The starting design was a nanobody that sat side-on against an archaeal ferredoxin, using its framework as well as its CDR loops. All structures and binding outcomes here are computer predictions from a modelled interface, not measurements.

Target: MPRPKLKINPAKCTGCEMCVSVCTMVHEKVVNPKRSRIRIVKEKNFDFKIIVCMQCEDPACVKACPVNAIYIHEKLNIPIVDSEKCTGCGKCVEACPFKAIWIDPVTKKAIKCDLCMGDPQCVKYCSAEAITYG

Starting nanobody: QVQLVESGGGLVQAGGSLRLSCVVSGSISSKYINGWYRQAPGKQRELVAAINYAGRPIYVDSVKGRFTISKDNAKKTVYLQMNSLKPEDTADYFCNLVYISDDYEQVWGQGTQVTVSS

A model of the two together, with the target as the first chain:
Amino acid sequence: MPRPKLKINPAKCTGCEMCVSVCTMVHEKVVNPKRSRIRIVKEKNFDFKIIVCMQCEDPACVKACPVNAIYIHEKLNIPIVDSEKCTGCGKCVEACPFKAIWIDPVTKKAIKCDLCMGDPQCVKYCSAEAITYG
Amino acid sequence: QVQLVESGGGLVQAGGSLRLSCVVSGSISSKYINGWYRQAPGKQRELVAAINYAGRPIYVDSVKGRFTISKDNAKKTVYLQMNSLKPEDTADYFCNLVYISDDYEQVWGQGTQVTVSS
Repeated sequence: MPRPKLKINPAKCTGCEMCVSVCTMVHEKVVNPKRSRIRIVKEKNFDFKIIVCMQCEDPACVKACPVNAIYIHEKLNIPIVDSEKCTGCGKCVEACPFKAIWIDPVTKKAIKCDLCMGDPQCVKYCSAEAITYG
Repeated sequence: QVQLVESGGGLVQAGGSLRLSCVVSGSISSKYINGWYRQAPGKQRELVAAINYAGRPIYVDSVKGRFTISKDNAKKTVYLQMNSLKPEDTADYFCNLVYISDDYEQVWGQGTQVTVSS
């Protein structure tokens, strides 16, 4: 069974960054784009790049973690960072081929999209439908 | 320098309403997000609502349907309309501004006290 993941269509993205704001609200109870697990990069000519974890079938982040803080969630079937085990070493950040894992500037621990545990809120706030799920 | 000044706090009975205002002064050269936060005694400051530069709001669950964030760009003012107030809403309320820039710098106001009596 393939892992569940967000479906990304950057051609539809308007660059509004509501997904960034809601991601930090849901996970951290603040609006702080530096703490977001999804990022929007403006490119030329109204083009945007949407950077979010691809929920890889063979996740390099899991393999790279020296303390085994990144595990596959039994029900969700996606990689999850255990913040209690994470040391903030950044090896998963270096290993991710999509550059979709970051170090939280507040906790100093690795963060990545976790699909809001199966109820992704960024989808609900993307009126352009550049981000979908299901 | 950008400064934020809140007003409109006070004492109100449960079930009542208040409107908080946050006046933004100074020169702003980039897009930004405005937020309202609150802090009750002995608790951490928490988000209440935010509104992006295009007028799209977000709310925490505890205030959905009761609070409305809005802005008047001509007056450089951000509002928080608080209806159906509960004693649990008692707190210092702070507005902030987060620049949509490389460093996402933040600016905070001084706060305004809201007390909801039962």

Numbering runs sequentially along each chain, without an antibody scheme. Binder I33, Y37, L47 and A50 gathered around target V31, with Y37 hydrogen-bonding to its backbone. In CDR2, N52 and R56 met target M18, while I58 lay across target M18, S21, M25 and Y125, a largely hydrophobic helical surface. CDR3 reached target P33 and K34.

The first step, Y104W, replaced a CDR3 tyrosine that rested on target P33 and K34. It was predicted to impair binding and was dropped. The tryptophan hydrogen-bonded to target N32 and touched K34, P105 and V106 of the ferredoxin, so a broader footprint was no advantage in itself.

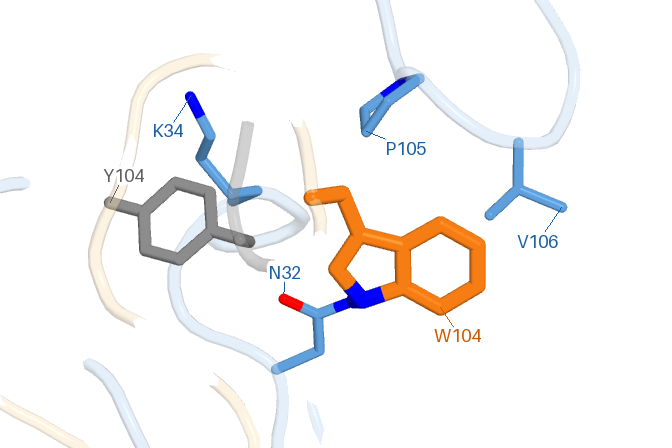
Y104W with target N32, K34, P105 and V106, the old binder overlaid on the new pose (old side chain gray, new orange, target blue). Each close-up shows one of several predicted models, with close polar atoms joined by dashes; some don't hold up in repeat predictions, and the text doesn't count them.

R56M changed the CDR2 arginine lying against target M18. Predicted binding improved, and this became the current lead. The methionine kept that contact and added target C16; a flexible, uncharged chain probably suited these sulfur-containing neighbours better than a charged one.

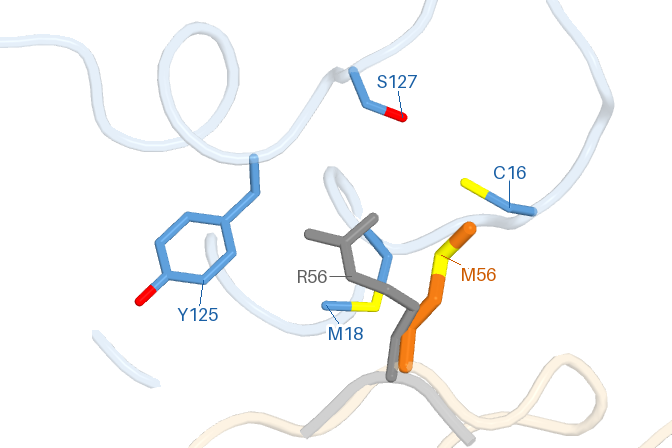
R56M with target C16, M18, Y125 and S127.

Next, D103E lengthened a CDR3 residue whose backbone hydrogen-bonded to target K34. This impaired binding in the model. The glutamate only grazed that lysine, the bond passed to binder D102, and CDR2 lost contacts with target C16 and M18, suggesting that a local adjustment had spread across the interface.

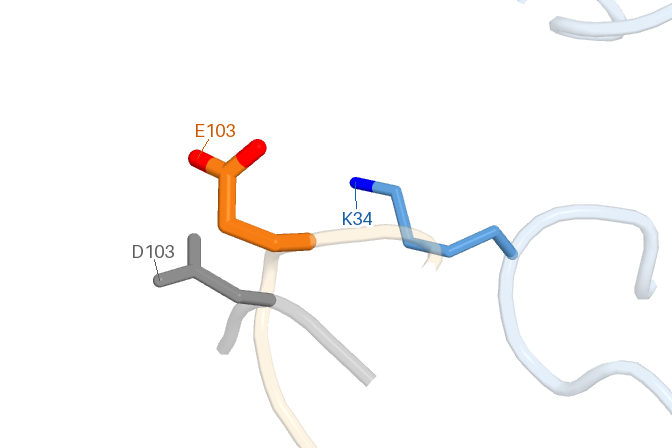
D103E with target K34.

N52D and Y59K came together in CDR2, where N52 bonded to the backbone of target C16 and touched M18, and Y59 brushed target M25. The pair was predicted to impair binding. D52 lost the hydrogen bond, while K59 formed a salt bridge with target D119 and touched Q121 in a shifted pose. The accompanying loss of contacts at target V30 and V31, including the bond from binder Y37, may have outweighed the new charge pair.

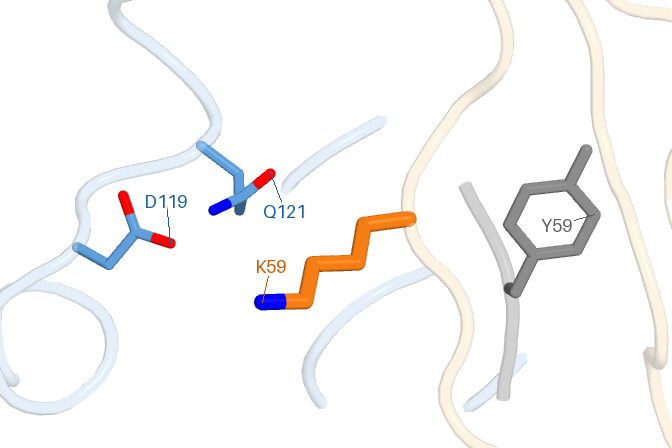
Y59K with target D119 and Q121, the old binder overlaid on the new pose.

Y59F removed just the hydroxyl from the same tyrosine beside target M25. Predicted binding hardly moved, and the current lead stayed. The phenylalanine skimmed target M25 and Y125, so the hydroxyl seemed dispensable.

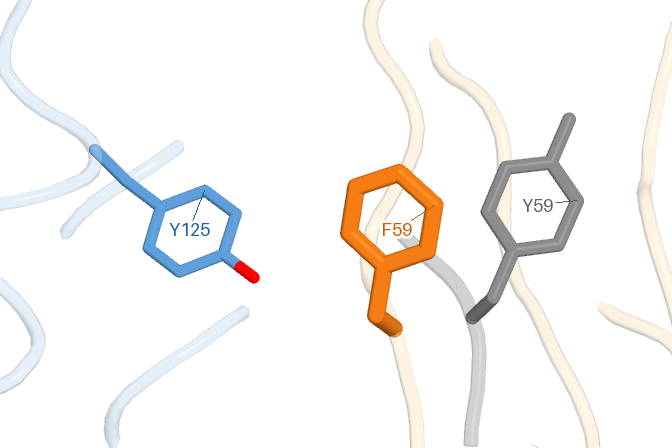
Y59F with target Y125.

In CDR3, I100L reshaped a side chain in faint contact with target E17. The computed result was much the same, and the mutation was not kept. Leucine settled more firmly against that glutamate, but an aliphatic group probably gained little beside an acid.

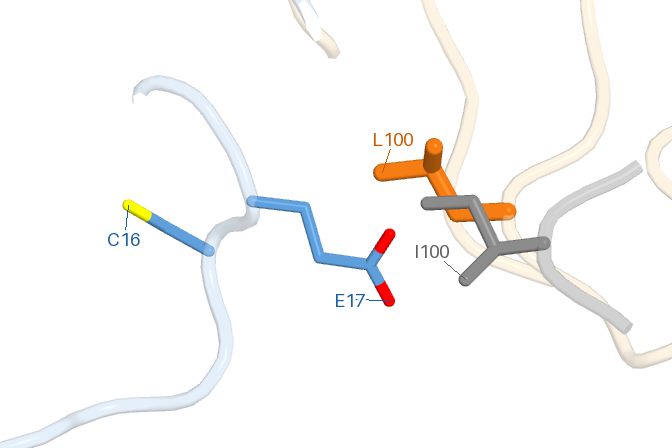
I100L with target C16 and E17.

A50L was then paired with N52D, changing an alanine that just reached target V31 and the asparagine bonded to target C16. Together they were predicted to impair binding severely. No reliable pose emerged. Leucine may have crowded the interface, and aspartate cannot donate a hydrogen bond as asparagine does, but their effects could not be separated.

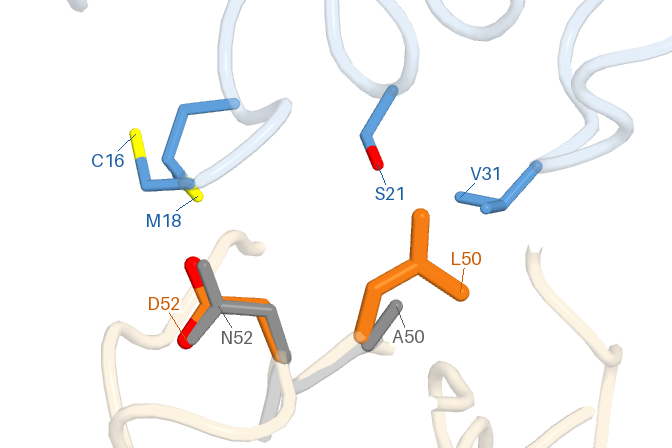
A50L and N52D placed on the earlier pose, with target C16, M18, S21 and V31.

Q106L replaced a CDR3 glutamine that lightly touched target N32. It improved predicted binding and was carried forward. The leucine had no lasting target contact, but binder Y53 gained a hydrogen bond to target E17, I33 reached target P33 and I58 met target M18, while a few other contacts lapsed. The benefit was presumably indirect, through the seating of the loops.

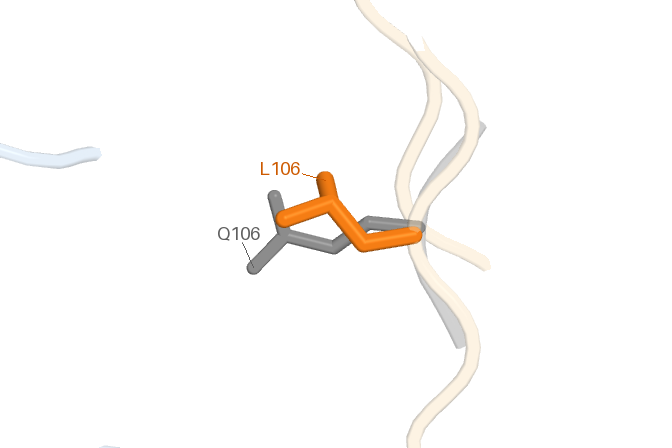
Q106L, with the old binder overlaid on the new pose.

The following step combined I33G in CDR1 with I100R in CDR3. Both isoleucines leaned on target P33, and I33 also covered target V31. Modelled binding was greatly impaired, with no dependable pose. Stripping one hydrophobic side chain and putting a charge in place of the other plausibly dismantled the packing around this target loop.

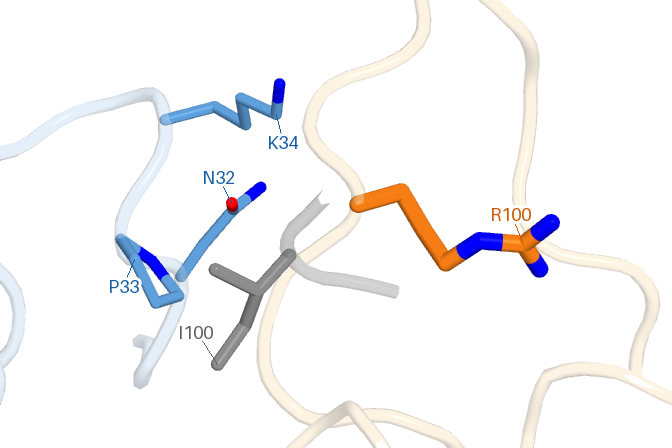
I100R placed on the earlier pose, with target N32, P33 and K34.

A54Q enlarged a CDR2 alanine that had no persistent partner on the target. The prediction was for impaired binding. Glutamine made only a glancing contact with target C16, which did not explain the loss.

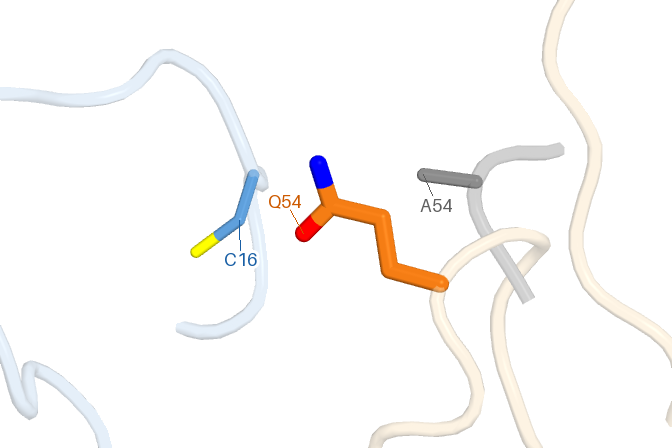
A54Q with target C16.

I58T altered the CDR2 residue now spanning target M18, S21, V22, M25 and Y125. This single mutation was predicted to impair binding sharply, and the complex could no longer be placed with confidence. Threonine, smaller and polar, probably could not cover that hydrophobic surface.

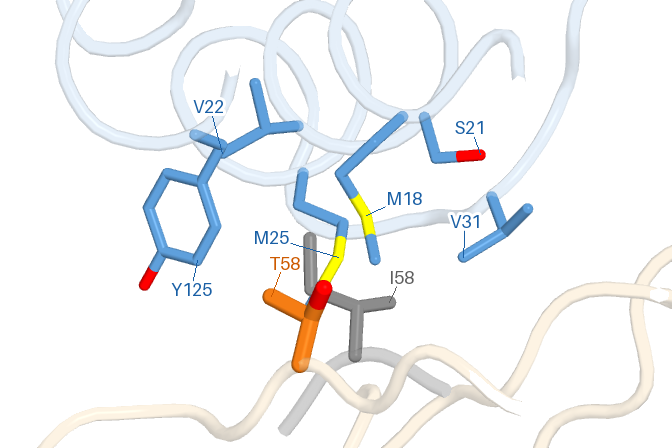
I58T with target M18, S21, V22, M25, V31 and Y125.

Y104N and L106E were made together in CDR3. The tyrosine had hydrogen-bonded to target N32 and lain against K34 and P105, whereas the leucine had no regular contact. The pair was predicted to improve binding and became the current lead. N104 merely brushed target K34, E106 made no stable contact, and binder Y99 gained a backbone hydrogen bond to that lysine. More polar residues may have let the loop settle better, though neither mutation could be credited alone.

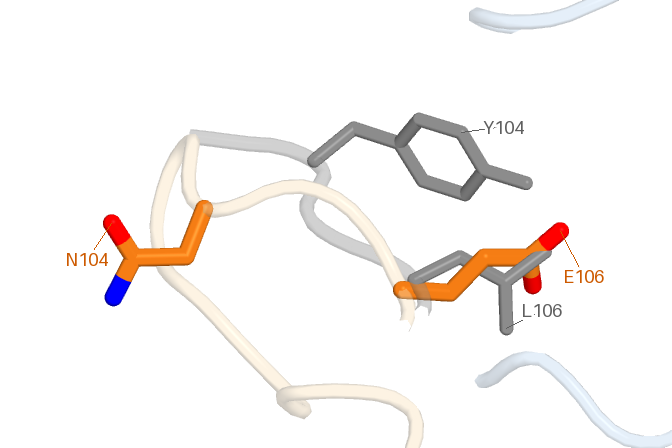
Y104N and L106E, with the old binder overlaid on the new pose.

P57Q exchanged a CDR2 proline at the fringe of target M18. Binding was impaired in the prediction. Glutamine made the same marginal contact, so the proline's value may have lain in stiffening the backbone between binder M56 and I58.

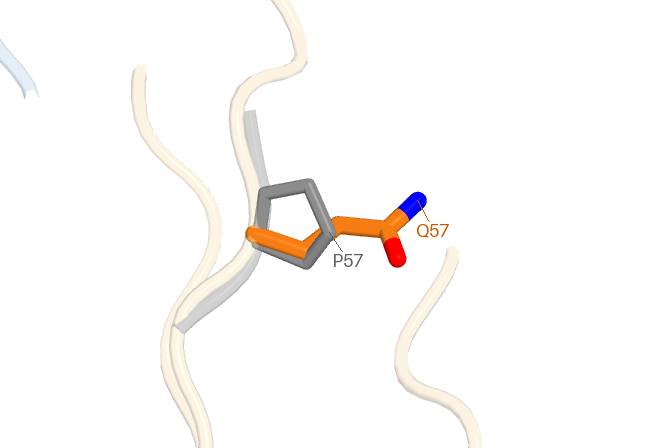
Close-up of P57Q.

Y99D changed the CDR3 residue whose backbone now bonded to target K34. Predicted binding held level, leaving the current lead in place. The aspartate lost touch with the target, but the backbone of binder D102 took up the bond, perhaps compensating.

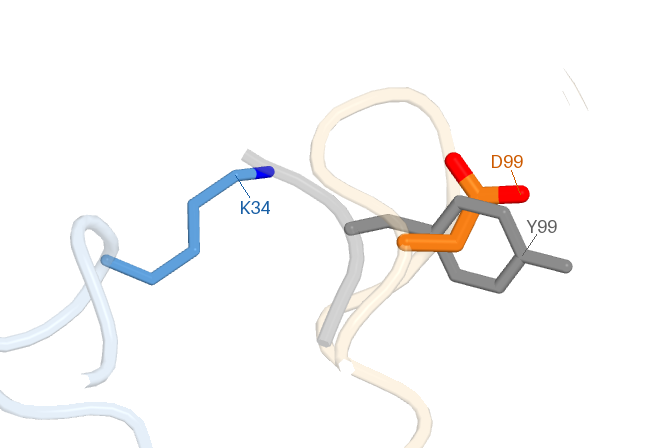
Y99D with target K34.

Y53W put a larger ring in place of the CDR2 tyrosine that touched and hydrogen-bonded to target E17. It made no appreciable difference to modelled binding and was set aside. Tryptophan lay against the glutamate without the bond, suggesting that the bond was worth little.

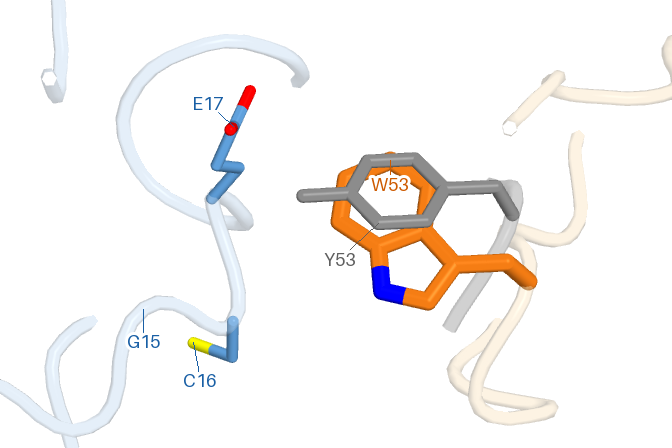
Y53W with target G15, C16 and E17.

I33R and I58V together altered the isoleucine over target V31 and P33 and the one on the helical surface. They were predicted to impair binding drastically, and no trustworthy pose remained. A charge forced among nonpolar residues, a shortened hydrophobic anchor, or both could have been responsible.

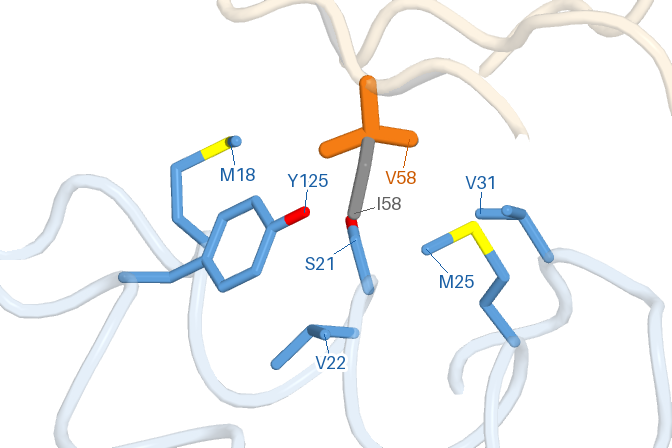
I58V placed on the earlier pose, with target M18, S21, V22, M25, V31 and Y125.

Y53S removed the ring beside target E17 altogether. Expected binding was essentially unchanged, and the tyrosine stayed. Serine made no consistent target contact, a further sign that this position contributed little.

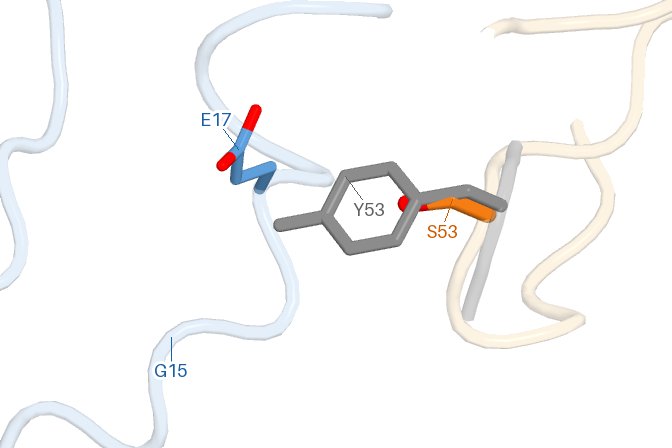
Y53S with target G15 and E17.

M56I and Y59F changed the methionine on target M18 and the tyrosine skirting target M25. The combination impaired predicted binding. I56 touched target C16 and M18, and F59 remained peripheral. Because Y59F alone had been neutral in an earlier lead, the stiffer, branched isoleucine was the likelier cause, although the contacts showed no obvious defect.

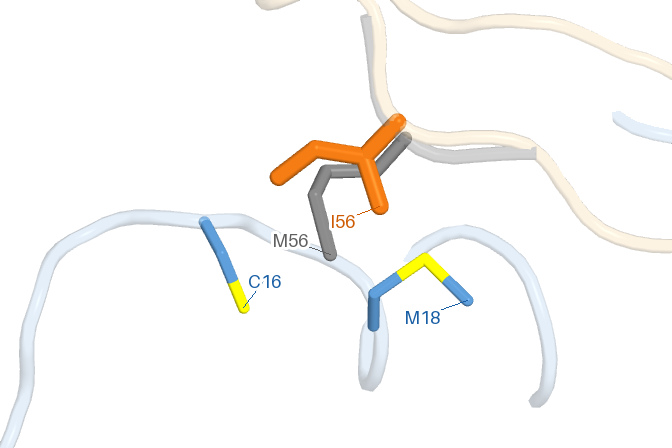
M56I with target C16 and M18.

The best design overall carried R56M, Y104N and Q106E, the last by way of leucine. Its predicted binding was greatly improved over the start, and its interface was modelled with confidence.

Final nanobody: QVQLVESGGGLVQAGGSLRLSCVVSGSISSKYINGWYRQAPGKQRELVAAINYAGMPIYVDSVKGRFTISKDNAKKTVYLQMNSLKPEDTADYFCNLVYISDDNEEVWGQGTQVTVSS

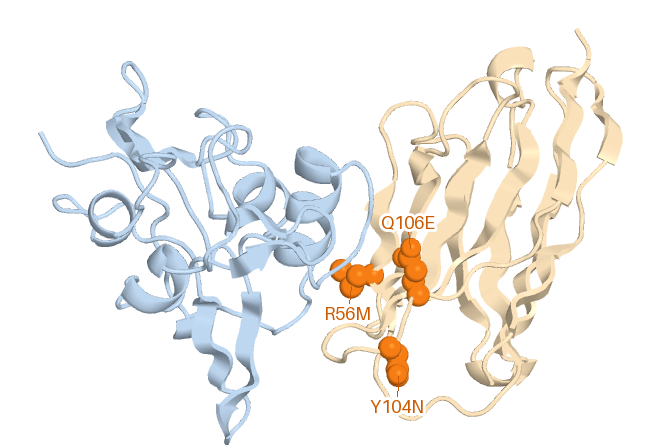
The final complex, with the target pale blue, the binder pale orange and the side chains changed from the start as orange spheres.

Taken together, the predictions favored hydrophobic cover over two neighbouring parts of this ferredoxin. On the helical surface around target M18, V22, M25 and Y125, binder I58 was the clearest requirement, supported by a flexible methionine at 56 and proline at 57. On the target loop from V30 to P33, the favored design retained binder I33, Y37, L47, I100 and a small A50, with Y37 and N52 hydrogen-bonding to the target backbone at V31 and C16. That evidence was less direct, since binder positions 33, 50 and 52 changed only in pairs, and 37 and 47 never changed.

In CDR3, the predictions favored asparagine at 104 together with glutamate at 106, aspartate over glutamate at 103, and a backbone bond to target K34 that more than one residue could supply. Binder position 53 tolerated both large and small side chains. The changes to avoid were a smaller, polar residue at 58, glutamine at 54 or 57, tryptophan at 104, and combinations that removed I33 or put an acid at 52. Extra contacts at the rim were no reliable guide to better predicted binding, particularly when the hydrophobic centre lost its packing.